Designing an antibody against a LysR substrate-binding domain

A helix-borne tyrosine, next to an arginine, marks this site on a LysR substrate-binding domain-containing protein from an unclassified Pseudoflavonifractor. All structures and outcomes here are computed predictions, untested by experiment.

Target: MDELDPEVYEFHPIYRDKLVLVYRNTQEGIPAEECVSLSQLSQLPFVLMSDESVLHNLCVRQFHRENFHPSVIYTAARHRYLLSLVNSGLGVTILPKALVNTDLFPDLCCKDLSGDMESLIGVVRLKHAHLSAGAEHLYEFFAQQGILTQEP

Starting antibody Fv: VH: EVQLVESGGGLVRPGRSLRLSCTVSGFTDDLPVLSWVRQAPGKGLEWISFIISVPNGETKEYAASVKGRFTISRDDSKNIAYLQMNSLKTEDTAVYYCTRLYDDDDSYDPDDFRIVWGQGTTVTVSS VL: DIQMTQSPSSLSASVGDRVTITCRTSQDLSEDLAWYQQKPGKAPKLLIFDATSLQTGVPSRFSGSGSGTVFTLTISSLQPEDFAAYYCQQEEFVYITFGQGTRLEIK

The predicted pose of the binder on its target:
């Protein structure tokens, strides 16, 4: 949410993580560099979280910012299914690094993305909108805690 | 509700071929993974192959015990998957199940993480 | 390849007994382990998922415990219909991996 208009929105960050390319160790077409640009990935098949997820929107927003238009061949409803599909060799994905579980998926590899690709997750409200007392308390709770992450 | 029906099993001599079919009915769009699992008489369950097939992508894999002899394929327009079994051996004698993951994508309701099984089809490879 | 080893391979028990079956895994699965029951001539039936969660419609005498590399299925008071084979399964839907099975015979 790092492109919000501050005259319209209030934003309180909770979580920051790098976006990484995630792929099976046998995936063809992966550049040899340790840090890769989105332009080097244009020929790869992508699998993403479903378009209802925060992770999907995060990725797509970054793609638009970079004018990157990947071939998205499938969207998965759950994070664990996404990693299983990448592990099967169906395609590659981009995720916050903290979400890549290489203990459960030892054949998965990550590479850093150039351009300081980051996820910044937080709570947002309209700056001048009236909130109910319950919604105000909920907003203030998350703005102070920094615990909430993406959930399907 | 997803239902799977296997067919094509039978008695066959070693070295011959059979093709198994798995017809998938009901809900088919959530997760494009279909697998074959077999069970030899008196033995446990053995995964043997999967296929993942989407309009612009496909991946397949085989257990070492069948690689090079078995071929999995899928016709999504007819909701049918196939297992072509060539060069059959007596150790391929088993009940063959097709499976599919059922995914009710809104929660972690127990039903969301469920493998759906067919009833199985029996293959007997004998002289 | 994740290796999954069940113990015992078989056991005999009487109605009313408490039965415990153990599954050991070669890698830490966290809580991603399921238990299945299979009766002769039938497809496997899910009992427990996520190591401890009871599947809808499964009697409460079944319970699961453990995490990481050691998991346990318990039947607290064995019934005649519980005569079956039992399998642990890594909760991976692409590579459906099973333990070798435990045969439960009612004495």
């Amino acid at each position: 949410m790092d492109e919000l208009d501050p005259e319209v929105y209030e934003f309180h960050p909770i979580y920051r993580d790098k976006l990484v390319l995630v792929y099976r160790n046998t995936q063809e077409g992966i550049p040899a560099e340790e840090c890769v640009s989105l332009s080097q990935l244009s020929q790869l098949p992508f699998v993403l979280m479903s378009d209802e997820s925060v992770l999907h929107n995060l990725c797509v927003r970054q793609f638009h910012r970079e004018n990157f238009h990947p071939s998205v061949i499938y969207t998965a409803a759950r994070h664990r299914y996404l990693l299983s599909l990448v592990n099967s060799g169906l395609g590659v994905t981009i995720l916050p690094k903290a979400l890549v579980n290489t203990d459960l998926f030892p054949d998965l590899c990550c590479k850093d993305l150039s351009g300081d690709m980051e996820s910044l997750i937080g709570v947002v409200r309209l700056k001048h909108a009236h909130l109910s007392a319950g919604a105000e308390h909920l907003y203030e709770f998350f703005a102070q805690q920094g615990i909430l992450t993406q959930e399907p | 509700e997803v239902q799977l029906v296997e067919s094509g099993g039978g008695l066959v001599r070693p070295g011959r071929s059979l093709r198994l079919s798995c017809t998938v009915s009901g809900f088919t769009d959530d997760l494009p993974v279909l697998s074959w699992v077999r069970q030899a008489p008196g033995k446990g369950l053995e995964w043997i192959s999967f296929i993942i097939s989407v309009p612009n992508g496909e991946t397949k894999e085989y257990a070492a015990s069948v690689k090079g002899r078995f071929t999995i394929s899928r016709d999504d327009s007819k909701n049918i998957a196939y297992l072509q079994m060539n060069s059959l051996k007596t150790e391929d004698t088993a009940v063959y199940y097709c499976t599919r993951l059922y995914d009710d994508d809104d929660s972690y309701d127990p039903d969301d993480f469920r493998i759906v099984w067919g009833q199985g089809t029996t293959v007997t490879v004998s002289s | 390849d994740i290796q999954m080893t069940q113990s015992p391979s078989s056991l005999s028990a009487s109605v009313g007994d408490r039965v415990t079956i153990t599954c050991r895994t070669s890698q830490d699965l966290s809580e991603d382990l399921a238990w299945y029951q299979q009766k002769p001539g039938k497809a496997p039936k899910l009992l427990i998922f996520d190591a401890t969660s009871l599947q809808t419609g499964v009697p409460s005498r079944f319970s699961g415990s453990g995490s990481g590399t050691v998991f346990t299925l318990t039947i607290s008071s064995l019934q005649p219909e519980d005569f079956a084979a039992y399998y642990c399964q890594q909760e991976e839907f692409v590579y459906i991996t099973f333990g070798q099975g435990t045969r439960l015979e009612i004495k």

HC and LC mark the binder's heavy and light chains, each numbered sequentially; unmarked residues are the target's. The tyrosine is Tyr81, and the site extends along its helix and onto a strand bearing Tyr74.

1. LC Phe93 rests against Tyr81 and LC Val94 against Ser84. Is LC F93I/V94T predicted to strengthen or weaken binding? Strengthen it, and both replacements carry forward. LC Ile93 reaches Tyr81, Ser84 and Leu85, while LC Thr94 stays on Ser84. A branched side chain may fit this helix better than a ring, though neither replacement is tested alone.

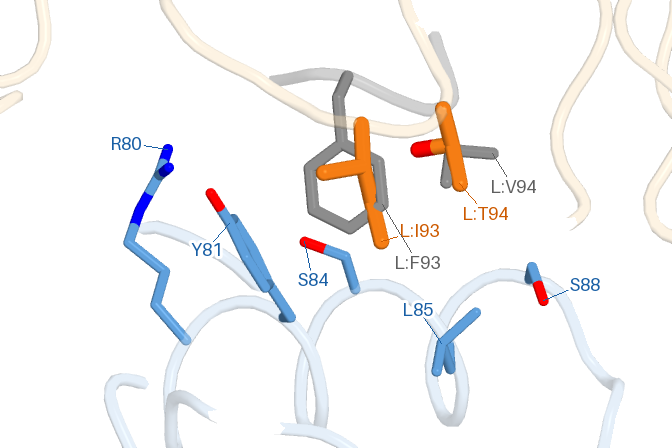
LC F93I/V94T, old side chains gray and new orange, with target Arg80, Tyr81, Ser84, Leu85 and Ser88 in blue. Only one of the repeated predictions is pictured each time, with dashes for its possible hydrogen bonds; a bond that most other predictions lack is treated as absent in the text.

2. HC Asp109 and HC Asp112 have no lasting target contact. Does HC D109Y/D112Q bind more tightly than the best design so far? No, predicted binding is weaker. The tyrosine finds no partner, and the glutamine only grazes Arg78 and Tyr81. HC Glu61 loses its salt bridge to Arg24, which may contribute.

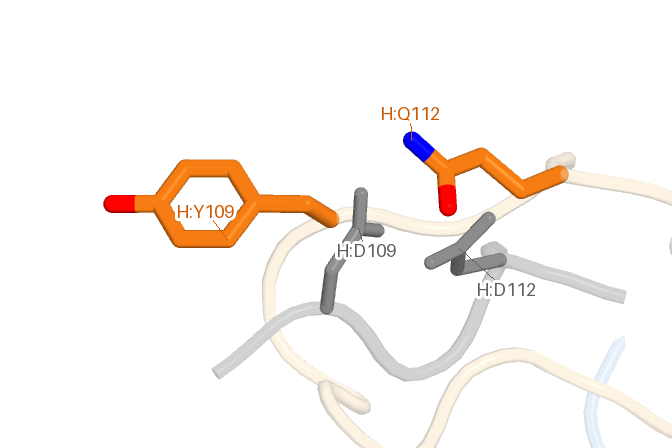
HC D109Y/D112Q, the old binder laid onto the new pose, with no target residue near enough to draw.

3. HC Leu31 touches Tyr74, HC Phe113 touches Tyr81, HC Thr59 hydrogen-bonds to the Ser88 backbone, and LC Glu92 to Ser84. Is HC L31I/T59Y/F113L with LC E92Q a poorer binder? Yes, a far poorer one in prediction. No reliable pose emerges; tyrosine may be too long to reproduce threonine's backbone bond.

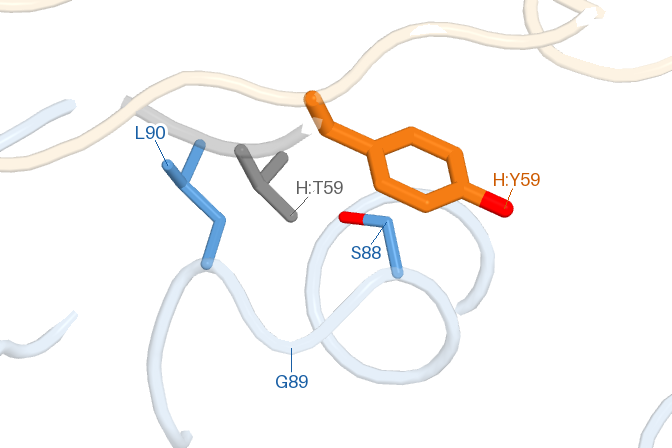
HC T59Y with Ser88, Gly89 and Leu90.

4. HC Ile52 lies against Leu85 and Leu90, and HC Asn56 against Ile73, while HC Gly57 and HC Glu58 brush Leu90. Does HC I52M/N56D/G57K/E58F cost any binding? Yes, the predicted loss is large. The binder shifts, methionine trades Leu85 for Ser88 and Gly89, and the other three lose contact. Remodelling this much of CDR-H2 probably spoils its fit to the hydrophobic patch.

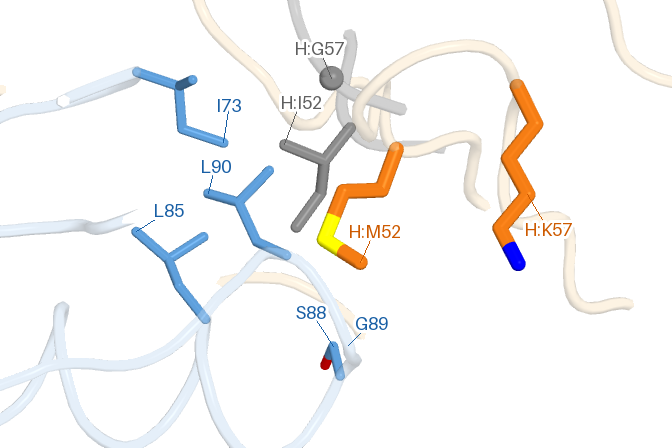
HC I52M/G57K with Ile73, Leu85, Ser88, Gly89 and Leu90.

5. HC Ile52 meets the two leucines, HC Asn56 meets Ile73, HC Phe113 meets Tyr81, and LC Thr94 meets Ser84. Does HC I52L/N56D/F113Y with LC T94H qualify as an improvement? It doesn't; predicted binding falls sharply. The candidate cannot be placed with certainty, so contacts offer no explanation.

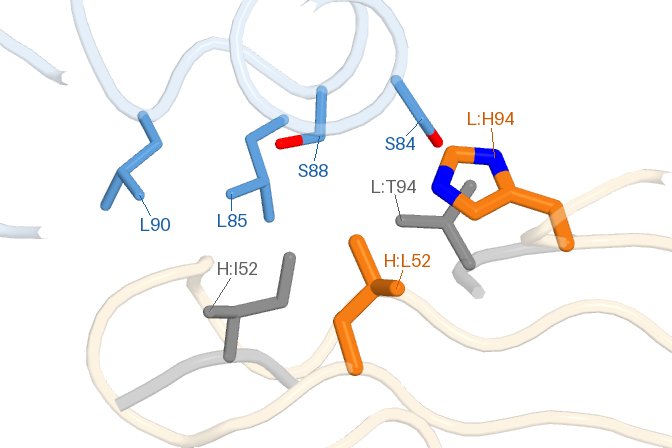
HC I52L and LC T94H with Ser84, Leu85, Ser88 and Leu90.

6. HC N56A/F113V with LC E91N/T94V replaces residues touching Ile73, Tyr81, Arg80 (faintly) and Ser84, respectively. Does it reduce affinity? Yes, predicted affinity drops steeply. HC Val113 loses Tyr81, whereas the other positions keep their partners and LC Val94 adds Ser88. The missing aromatic contact is a plausible cause.

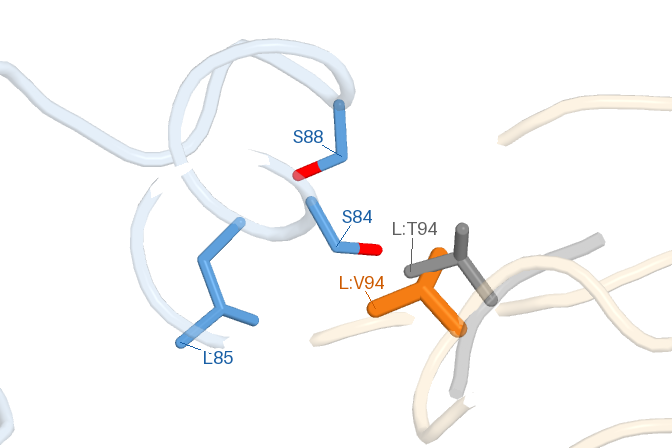
LC T94V with Ser84, Leu85 and Ser88.

7. HC Asn56 sits against Ile73 and LC Thr94 against Ser84. Is HC N56L with LC T94S expected to strengthen or weaken binding? Weaken it greatly. Without a dependable pose the reason is speculative: asparagine may support the loop's turn, or threonine's methyl group may aid packing.

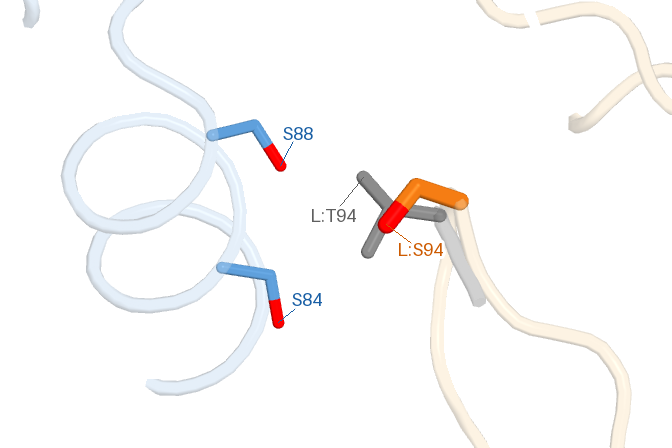
LC T94S with Ser84 and Ser88.

8. LC Ile93 spans Tyr81, Ser84 and Leu85, beside LC Thr94 on Ser84. Does LC I93Y/T94I bind more tightly than the best design so far? No, modelled binding is weaker. The pose changes, and the tyrosine lies on Leu104 and Phe105 instead. Ser84 gains a backbone hydrogen bond with LC Ile94 but loses its bond to LC Glu92. The ring may be too bulky for isoleucine's niche.

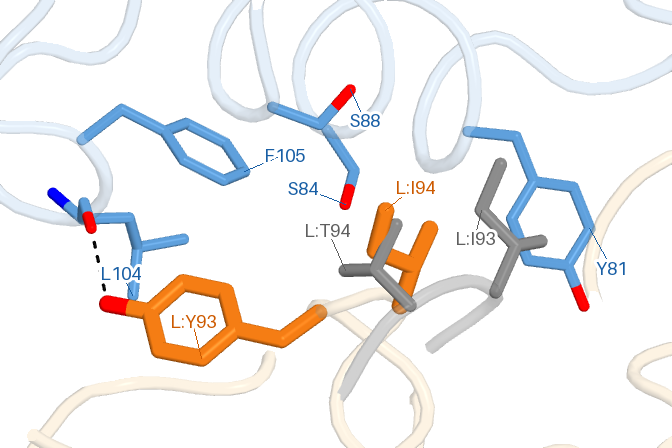
LC I93Y/T94I with Tyr81, Ser84, Leu104 and Phe105, the old binder laid onto the new pose.

9. HC Ile52, HC Phe113 and LC Ile93 together cover Tyr81, Ser84, Leu85 and Leu90, while LC Tyr95 skims Asn87. Is HC I52A/F113L with LC I93G/Y95H a poorer binder? Yes, it is predicted to be much poorer. Its placement is uncertain, perhaps because the smaller residues remove so much hydrophobic surface.

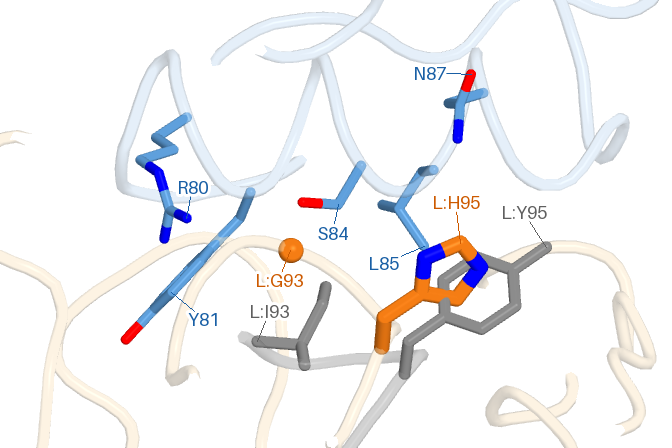
LC I93G/Y95H with Tyr81, Ser84, Leu85 and Asn87, the candidate laid onto the earlier design's pose.

10. HC Phe50 and HC Thr59 contact Ser88, HC Ile52 the leucine pair, and HC Phe113 the Tyr81 side of the site. Does HC F50I/I52L/T59P/F113L cost anything? Yes, much predicted binding is lost. No trustworthy pose results. Proline lacks threonine's hydroxyl and constrains the backbone, making it one suspect.

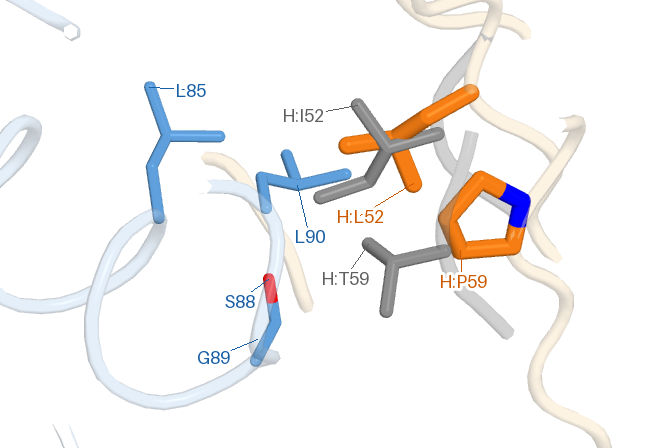
HC I52L/T59P with Leu85, Ser88, Gly89 and Leu90.

11. HC Leu31 contacts Tyr74, HC Phe50 contacts Ser88, LC Leu29 grazes Leu104, and LC Asp32 forms a salt bridge with Arg80. Does HC L31G/F50W with LC L29M/D32T count as an improvement? It doesn't; computed binding goes far down. The binder moves, and all these contacts fade or vanish. Neutral threonine cannot pair with arginine's charge, which probably accounts for part of the loss.

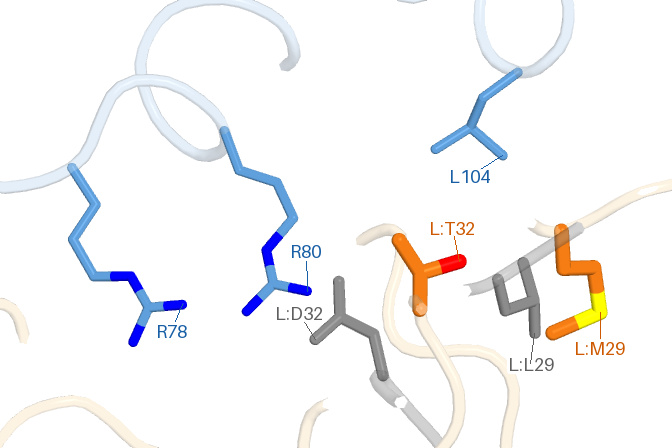
LC L29M/D32T with Arg78, Arg80 and Leu104.

12. HC Leu31, HC Val54 and HC Asn56 line the Ile73–Tyr74 stretch, and LC Thr94 touches Ser84. Does HC L31Q/V54F/N56D with LC T94D reduce affinity? Yes, the predicted reduction is large. The pose is unresolved; added polarity and bulk may suit that hydrophobic stretch badly.

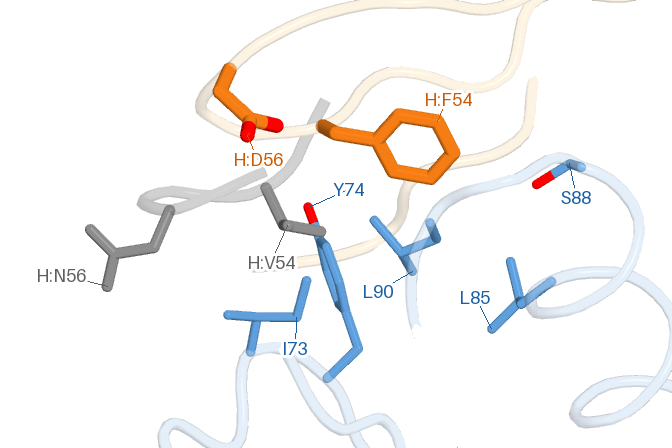
HC V54F/N56D with Ile73, Tyr74, Leu85, Ser88 and Leu90.

13. HC Pro32 leans on Tyr74 and HC Phe113 on Tyr81; LC Asp28 has no steady partner, and LC Asp32 pairs with Arg80. Is HC P32G/F113M with LC D28E/D32P predicted to strengthen or weaken binding? Weaken it severely. In a shifted pose, methionine meets Arg78 and Tyr81, glutamate stays free, and glycine leaves Tyr74. Proline touches Arg80 without a salt bridge. These last two losses may explain the drop.

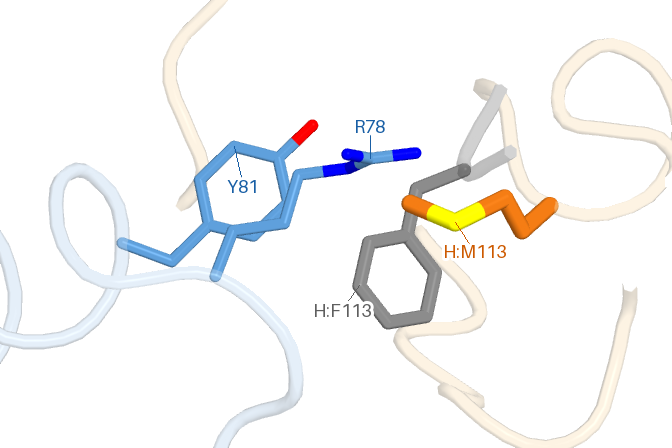
HC F113M with Arg78 and Tyr81, the old binder laid onto the new pose.

14. HC Pro32 touches Tyr74, HC Asp109 lacks a partner, HC Asp111 brushes Arg78, and LC Glu92 hydrogen-bonds to Ser84. Does HC P32K/D109Y/D111Q with LC E92D bind more tightly than the best design so far? Yes, predicted binding is tighter, and all four replacements carry forward. Lysine keeps Tyr74 and aspartate keeps the Ser84 bond, while the other two make no lasting contact. The binder resettles, bringing HC Leu101 onto Tyr81 and HC Asp103 into a hydrogen bond with the Ala77 backbone. These gains may outweigh lost contacts, including the Arg24 salt bridge, but similar ones appear in weaker candidates, so the explanation is incomplete.

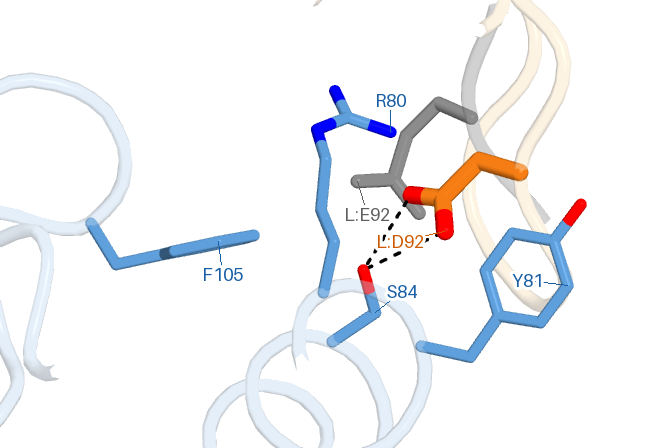
LC E92D with Arg80, Tyr81, Ser84 and Phe105.

The best design overall is candidate 14, combining HC P32K/D109Y/D111Q with LC E92D/F93I/V94T. It is predicted to bind far better than the starting antibody, with a confidently modelled interface.

Final sequence: VH: EVQLVESGGGLVRPGRSLRLSCTVSGFTDDLKVLSWVRQAPGKGLEWISFIISVPNGETKEYAASVKGRFTISRDDSKNIAYLQMNSLKTEDTAVYYCTRLYDDDDSYYPQDFRIVWGQGTTVTVSS VL: DIQMTQSPSSLSASVGDRVTITCRTSQDLSEDLAWYQQKPGKAPKLLIFDATSLQTGVPSRFSGSGSGTVFTLTISSLQPEDFAAYYCQQEDITYITFGQGTRLEIK

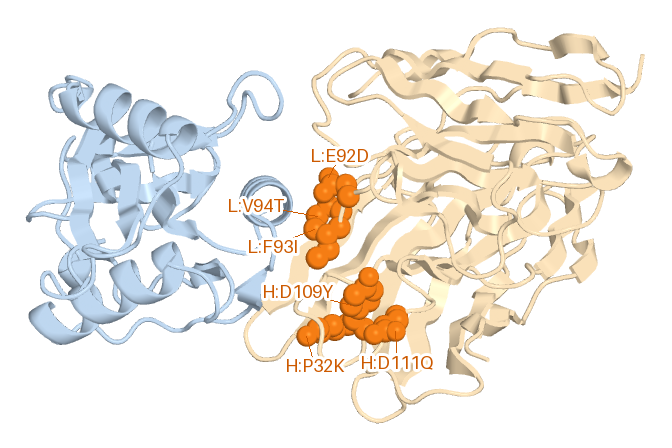
The whole final complex, target pale blue and binder pale orange, with side chains that differ from the start as orange spheres.

What does this target want from a binder? The predictions favor aliphatic packing around its two tyrosines. LC Ile93 bridges Tyr74, Tyr81 and Leu85, HC Leu101 covers Tyr81, and HC Lys32, HC Val33, HC Ile52 and HC Val54 surround Tyr74. Nearby, the ring of HC Phe50 rests on Ser88.

Around that core they favor short polar side chains: HC Thr59 for the Ser88 backbone, HC Asp103 for the Ala77 backbone, and LC Asp92 for Ser84. Acids suit the arginines, with LC Asp32 pairing with Arg78 and Arg80, and LC Asp50 and HC Asp104 with Arg78.

They disfavor tyrosine or glycine at LC 93, removing the charge at LC 32, and replacing HC Ile52, HC Asn56, HC Thr59 or HC Phe113. Every candidate combines replacements, so these cautions are inferences from groups of changes.